Substitutions in a nanobody designed against an MGMT family protein

The target is an MGMT family protein from Bacteroidota.

Target sequence: MKELNERYRNFFQDVYEVVRQIPPGRVSTYGAIAHYLGSKQGARTVGWAMQAAHALRGDDYVPCHRVINRLGVLTGKQFFGSPTAMQEALEAEGVPVVEDKVPDFPQRFWDPSTELQP

Starting nanobody, numbered sequentially along the chain: EVQLVESGGGLVQPGGSLRLSCAASGFNVEFHWMSWVRQAPGKGLEWIGRIFATGNIFYNPSLESLVTISRDNSKNTLYLQMNSLRAEDTATYYCARAASLTKTSPGLGYMSVWGQGTTVTVSS

A model of the two together, with the target as the first chain:
């Protein structure tokens, strides 16, 4: 049955749209995105959406490298094309990464609940 | 080609009701953030609300009691129901699809596609 895939499909699209709004040089977290979208399942379901987002290209591109965990750790790096690809993408935007962590995470944090409101 | 076309505007008496439509083509409204925005004569843009792909809706708190946003995915159409209209609700009403922008461009600045607008006049 495709019903479970259809159930998450629209939530994944909302996750993609939030992530597309994160500016270069800023990062957000799985939990902050889940909270903004009202997900009862929390950060885990955002993580599933981020895994699926890596297949999107062109106008549908999702900057997955801008989403990290609540401790500033690049826990999603395994879904990029090489062990260093996520770090390289962040560093290209001026975001330092040391031992898989963004050391200035508090200054880089982009919370959709405060940034996307009218 | 991506297009949004608003309709349903016109002259309405105070206390009246009106439903505006936003017909979309070139994309599926179901899978994008869609917003209603209005601009009163001589005023800036005022965000009314946003419907998410899941169907959840965020409203401008100052307008939430006056408006209802809905979506008919089978017709690829967004709606704005307005009730108990007052003269201050006179405006051009737009629908828009969201875009990626920084916070230095206010929330309205991240709208990637806009309709032409439909004018509502509330007058005796």
């Amino acid at each position: 049955m495709k019903e479970l895939n259809e159930r998450y499909r629209n939530f994944f699209q909302d996750v993609y749209e939030v992530v597309r709004q994160i500016p270069p040089g800023r990062v957000s977290t799985y939990g902050a995105i889940a909270h903004y979208l009202g997900s009862k399942q929390g950060a885990r379901t955002v993580g599933w959406a981020m895994q699926a987002a890596h297949a999107l290209r062109g106008d549908d591109y999702v900057p997955c490298h801008r989403v990290i965990n609540r401790l500033g750790v690049l826990t999603g790096k395994q879904f990029f094309g090489s062990p260093t690809a996520m770090q390289e993408a962040l560093e290209a935007e001026g975001v330092p990464v040391v031992e898989d962590k963004v050391p200035d995470f508090p200054q880089r944090f982009w919370d959709p609940s405060t940034e996307l409101q009218p | 080609e991506v297009q949004l076309v608003e309709s349903g505007g016109g002259l309405v008496q105070p206390g009246g009701s009106l439903r505006l439509s936003c017909a979309a083509s070139g994309f599926n409204v179901e899978f994008h953030w869609m917003s209603w925005v209005r601009q009163a004569p001589g005023k800036g843009l005022e965000w009314i609300g946003r419907i998410f792909a899941t169907g959840n809706i965020f409203y401008n708190p100052s307008l939430e009691s006056l408006v209802t946003i809905s979506r008919d995915n089978s017709k690829n159409t967004l709606y704005l129901q307005m009730n108990s209209l007052r003269a201050e609700d006179t405006a051009t009403y737009y629908c828009a699809r969201a875009a990626s922008l920084t916070k230095t461009s206010p929330g309205l600045g991240y709208m990637s596609v806009w309709g032409q607008g439909t004018t509502v006049t509330v007058s005796s």

All structures and binding effects described here come from prediction, not measurement.

In the computational screen, F52T with A53L and S100L is predicted to weaken binding. In the binder's CDR2, threonine 52 hydrogen-bonds to target D14 but gives up the phenylalanine's packing against target Y36 and L37. Both leucines add contacts, and the pose shifts. Losing the aromatic ring may outweigh these gains, although no substitution is tested alone.

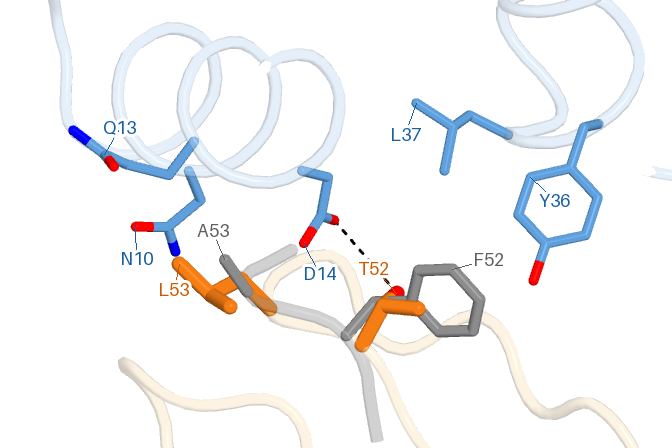
A53L and F52T beside target N10, Q13, D14, Y36 and L37, with old side chains gray, new ones orange and target residues blue. Only one of the repeated predictions is pictured each time, with dashes for its possible hydrogen bonds; the description keeps to bonds found in a majority of the models.

Relative to the working design, still the starting sequence, L101F is predicted to bind less well. This CDR3 leucine has no steady partner, and phenylalanine only grazes target Q21. The pose shifts, perhaps to accommodate a ring that offers little in return.

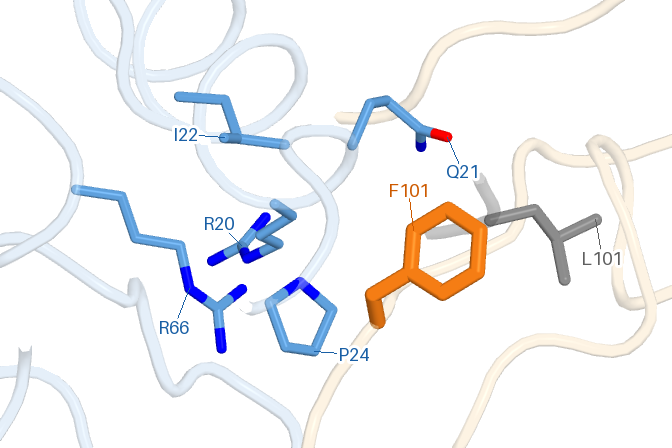
L101F near target R20, Q21 and I22, with the old binder laid onto the new pose.

A99V is indistinguishable from the working design in predicted binding and is not kept. Alanine and valine at this CDR3 position both just brush target E17 and Q21, so the added methyl groups find nothing new.

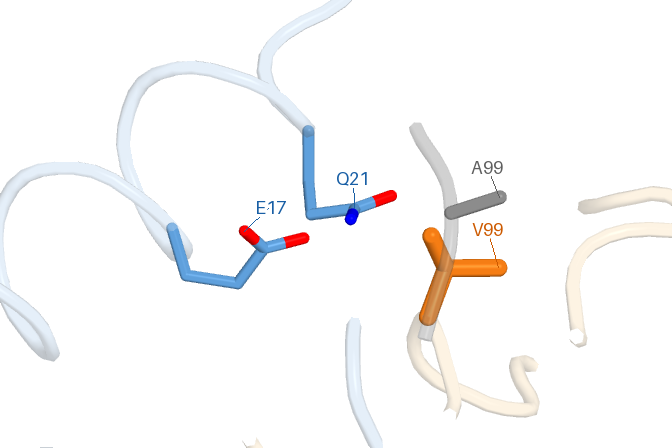
A99V beside target E17 and Q21.

For T54S, the prediction is improved binding. Serine keeps this CDR2 residue's backbone and side-chain hydrogen bonds to target D14 and its packing on target F11, while releasing target N10. The pose shifts and binder L101 settles against target Q21, so the benefit may come from reseating the binder. T54S enters the working design.

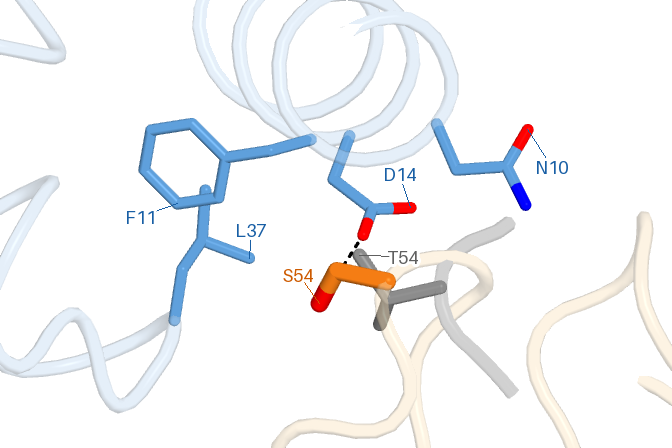
T54S among target N10, F11, D14 and L37.

Carrying F58K, the binder is expected to match the working design. The CDR2 phenylalanine lies against target Y36, S113 and Q117, whereas lysine keeps only Y36, presumably through its aliphatic stem. The other contacts appear dispensable, but the substitution is not adopted.

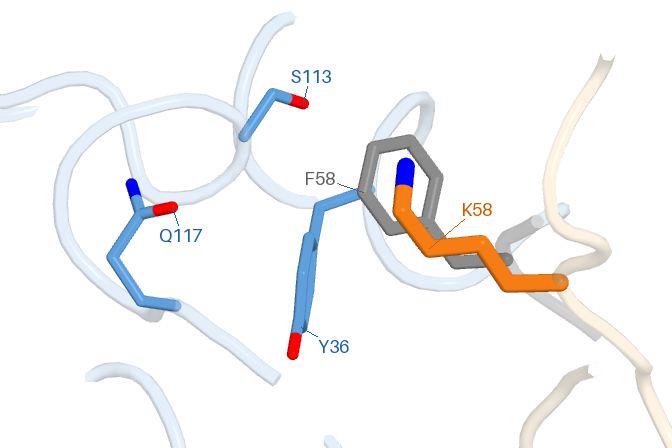
F58K beside target Y36, S113 and Q117.

Modelled binding after R50A, F58M and G107A is worse than that of the working design. Alanine 50 cannot make the arginine's hydrogen bonds to target Y36 and the target L116 backbone. Methionine 58 retains only target Y36, alanine 107 has no steady contact, and binder F52 leaves target D14. Since a similar loss at position 58 is tolerated with lysine, removing the arginine is the likeliest cause.

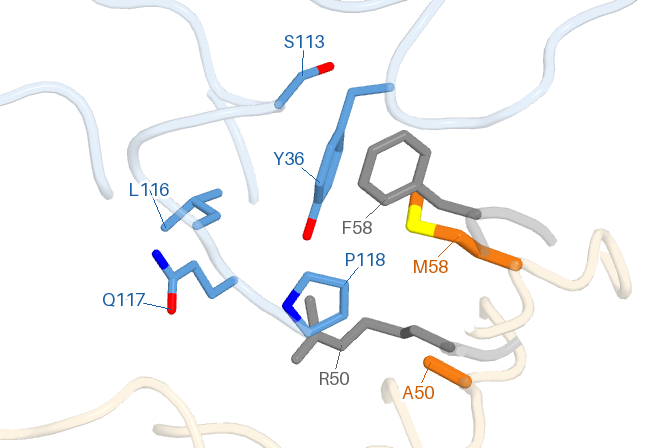
F58M and R50A near target Y36, S113, L116 and Q117.

Together, E30D, S54T and N56I are predicted to weaken binding greatly. Binder N56 hydrogen-bonds to the backbone of target L37 and G38, which an isoleucine side chain cannot do. In CDR1, aspartate 30 trades a hydrogen bond to target N10 for a salt bridge with target R9, while threonine 54 regains packing on N10. The pose shifts and binder R50 loses its hydrogen bonds. The lost polar contacts plausibly explain the decline, though the blame cannot be divided.

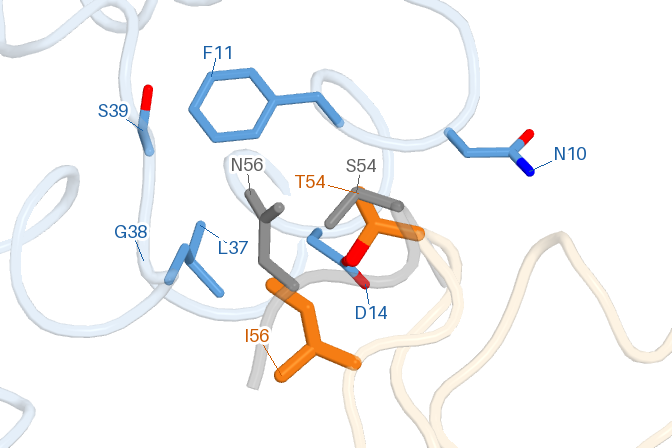
S54T and N56I near target N10, D14, L37 and G38.

Compared with the working design, the combination of S54T, F58H and G107Y is expected to bind about the same. Histidine 58 hydrogen-bonds to the target Y36 backbone, threonine 54 again meets target N10, and tyrosine 107 finds no partner. In the shifted pose, binder E30 and F31 engage target R9 while binder L101 leaves target E17 and Q21. Gains and losses may cancel, and nothing is carried forward.

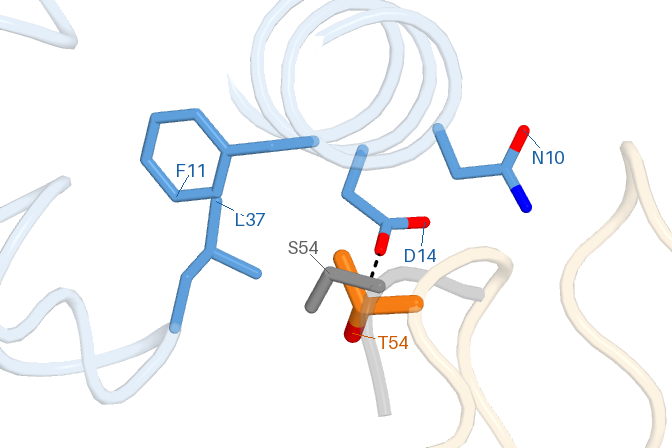
S54T among target N10, F11, D14 and L37.

A53L with Y110G gives a predicted interaction tighter than the working design's. Leucine 53 keeps alanine's backbone hydrogen bonds to target N10 and D14 and its packing on N10. Neither residue at binder position 110 has a steady contact, and binder F31 loses its packing on target N10. The contacts do not explain the gain. Both substitutions join T54S in the working design.

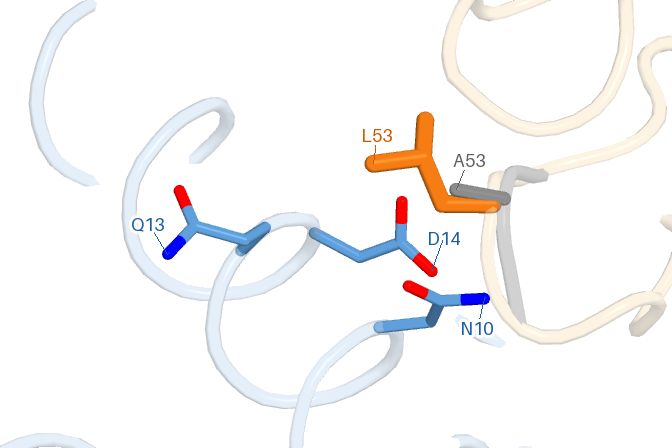
A53L beside target N10, Q13 and D14.

For K103R, P106L and G109Y, the prediction is essentially unchanged binding. In CDR3, arginine 103 gains a backbone hydrogen bond to target Q21 and leucine 106 rests on target L116, where neither predecessor has a steady contact. Tyrosine 109 loses glycine's faint touch on target Q117. The new contacts bring no evident net benefit, and the set is not kept.

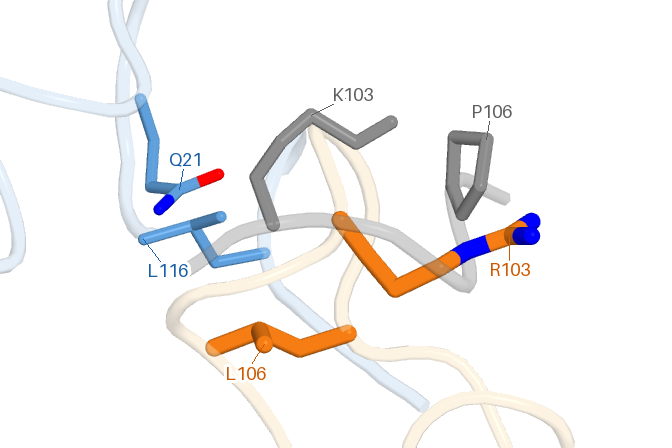
K103R and P106L near target Q21 and L116, with the old binder laid onto the new pose.

With R50W, F52H and G109N, the binder is expected to bind far more weakly than the working design. No reliable pose emerges, so the new contacts are unknown. Binder R50 normally hydrogen-bonds to target Y36 and binder F52 covers target D14, Y36 and L37, while binder G109 is marginal. Replacing both CDR2 residues may dismantle the center of the interface.

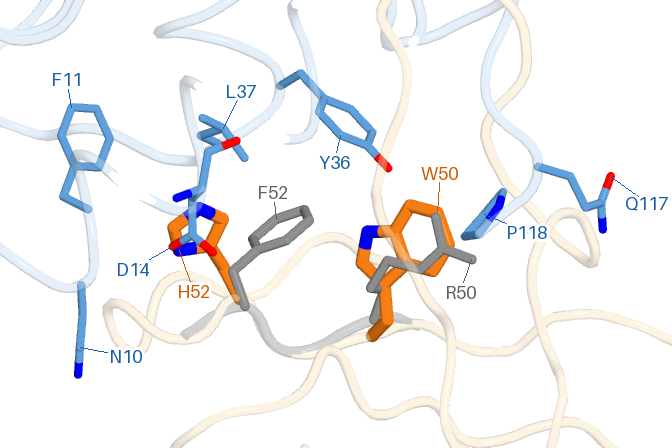
F52H and R50W near target D14, Y36, L37 and P118, with the variant laid onto the earlier design's pose.

Computed binding after S54Y is on par with the working design. Tyrosine gives up serine's side-chain hydrogen bond to target D14 but keeps the backbone one. It adds packing on target N10 and L37 and hydrogen bonds to the backbone of target L37, G38 and S39. The site apparently has room for a large residue, but serine stays.

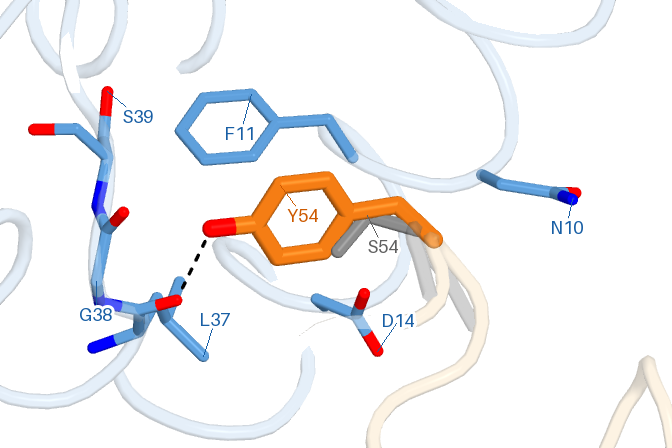
S54Y among target N10, F11, D14, L37, G38 and S39.

L108N with G109L is predicted to leave binding about the same. Binder position 108 has no steady contact either way, and position 109 exchanges a glancing contact with target Q117 for one with target L116. This stretch of CDR3 seems peripheral, and neither substitution is retained.

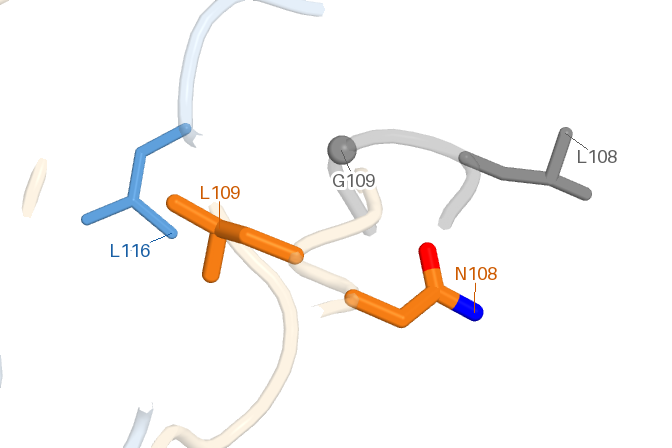
L108N and G109L near target L116, with the old binder laid onto the new pose.

Relative to the working design, F58K with S100V and L101M is expected to bind better. Where serine 100 has no steady contact, valine packs against target E17, Q21 and L116. Position 101 moves from target E17 and Q21 to target Q117, where methionine packs and makes a backbone-to-backbone hydrogen bond. In the shifted pose, binder K103 pairs its backbone with target E115, and lysine 58 keeps only target Y36. Because F58K alone is neutral in an earlier design, the CDR3 pair probably supplies the gain. All three enter the working design.

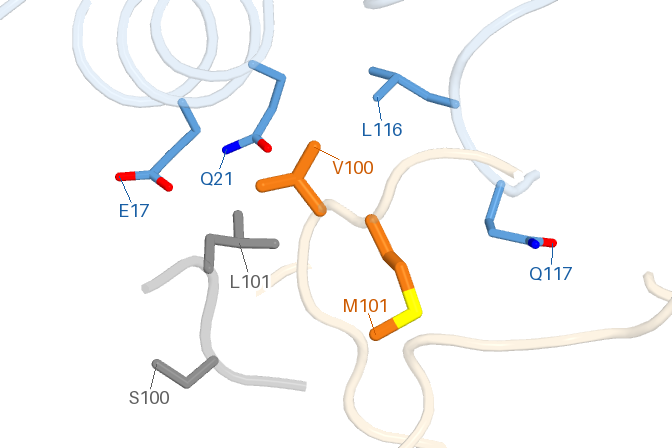
L101M and S100V near target E17, Q21, L116 and Q117, with the old binder laid onto the new pose.

S54T, K58H and K103R together give a predicted interaction far looser than the working design's. Arginine 103 forms a salt bridge with target E115, but loses lysine's packing on target L116 and Q117 and approaches the like charge of target R26. Threonine 54 here lacks the side-chain hydrogen bond to target D14, and binder W33 leaves target Y36 and L37. These costs apparently exceed what histidine 58 gains at target P118 and the Y36 backbone.

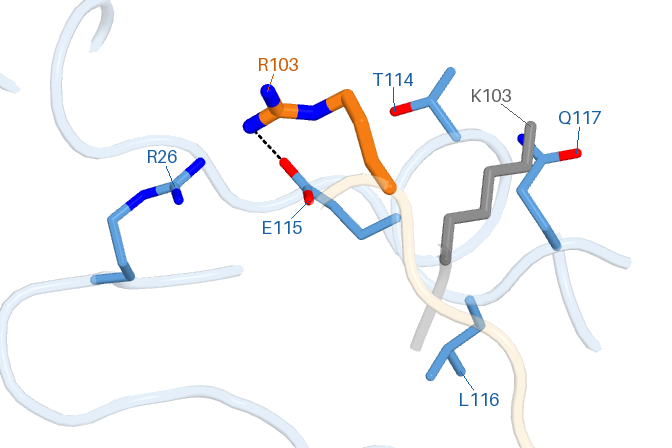
K103R near target R26, E115, L116 and Q117.

For V100L with K103R, the prediction is weakened binding. Leucine 100 keeps only target Q21 among valine's partners. Arginine 103 abandons target E115 for a hydrogen bond to target Q13 and a salt bridge with target D60, close to the positive target R20. The pose shifts and binder M101 releases target Q117, suggesting that CDR3 loses a useful grip on the target's C-terminal tail.

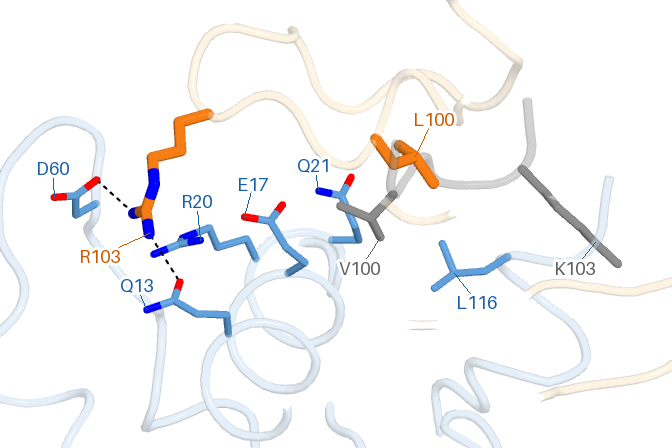
K103R and V100L near target Q13, R20, Q21, D60 and L116, with the old binder laid onto the new pose.

Carrying L53N, the binder is expected to match the working design. Asparagine preserves the backbone hydrogen bonds to target N10 and D14 and adds a side-chain bond to D14, while binder F52 loses its packing there. The new bond may only repay that loss and the cost of desolvating an amide. Leucine stays.

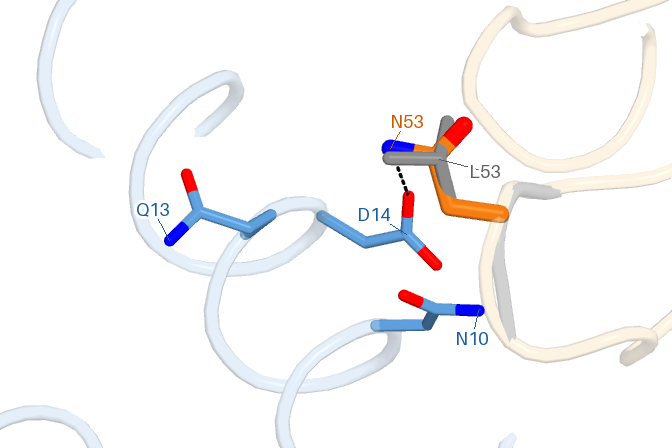
L53N beside target N10, Q13 and D14.

The best design overall carries A53L, T54S, F58K, S100V, L101M and Y110G, and is predicted to bind far better than the starting nanobody.

Final sequence: EVQLVESGGGLVQPGGSLRLSCAASGFNVEFHWMSWVRQAPGKGLEWIGRIFLSGNIKYNPSLESLVTISRDNSKNTLYLQMNSLRAEDTATYYCARAAVMTKTSPGLGGMSVWGQGTTVTVSS

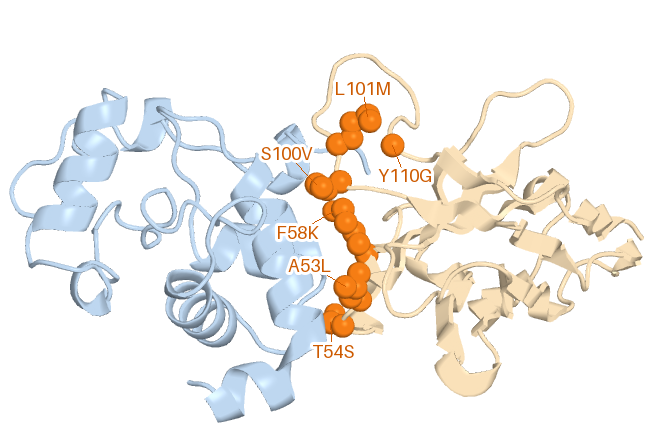
The final complex, with the target pale blue, the binder pale orange and side chains that differ from the start shown as orange spheres.

The predictions favor a binder that covers target D14, Y36 and L37 with aromatic residues at positions 33 and 52, supported by hydrogen bonds from arginine 50 and by asparagine 56 beside target G38. The backbone at binder positions 53 and 54 holds target D14. Leucine and asparagine serve about equally at 53, as do serine and tyrosine at 54, and position 58 needs no ring to lie against target Y36. In CDR3, the favored combination is valine 100, methionine 101 and lysine 103, which packs against target E115 to Q117 and pairs with that backbone.

The predictions disfavor designs that replace binder R50, F52 or N56, or that put arginine at 103 once lysine engages the tail, although all of this evidence comes from combined substitutions. They also weigh against phenylalanine at 101 and threonine in place of serine at 54, and show no benefit from larger side chains at binder positions 106, 107 and 109.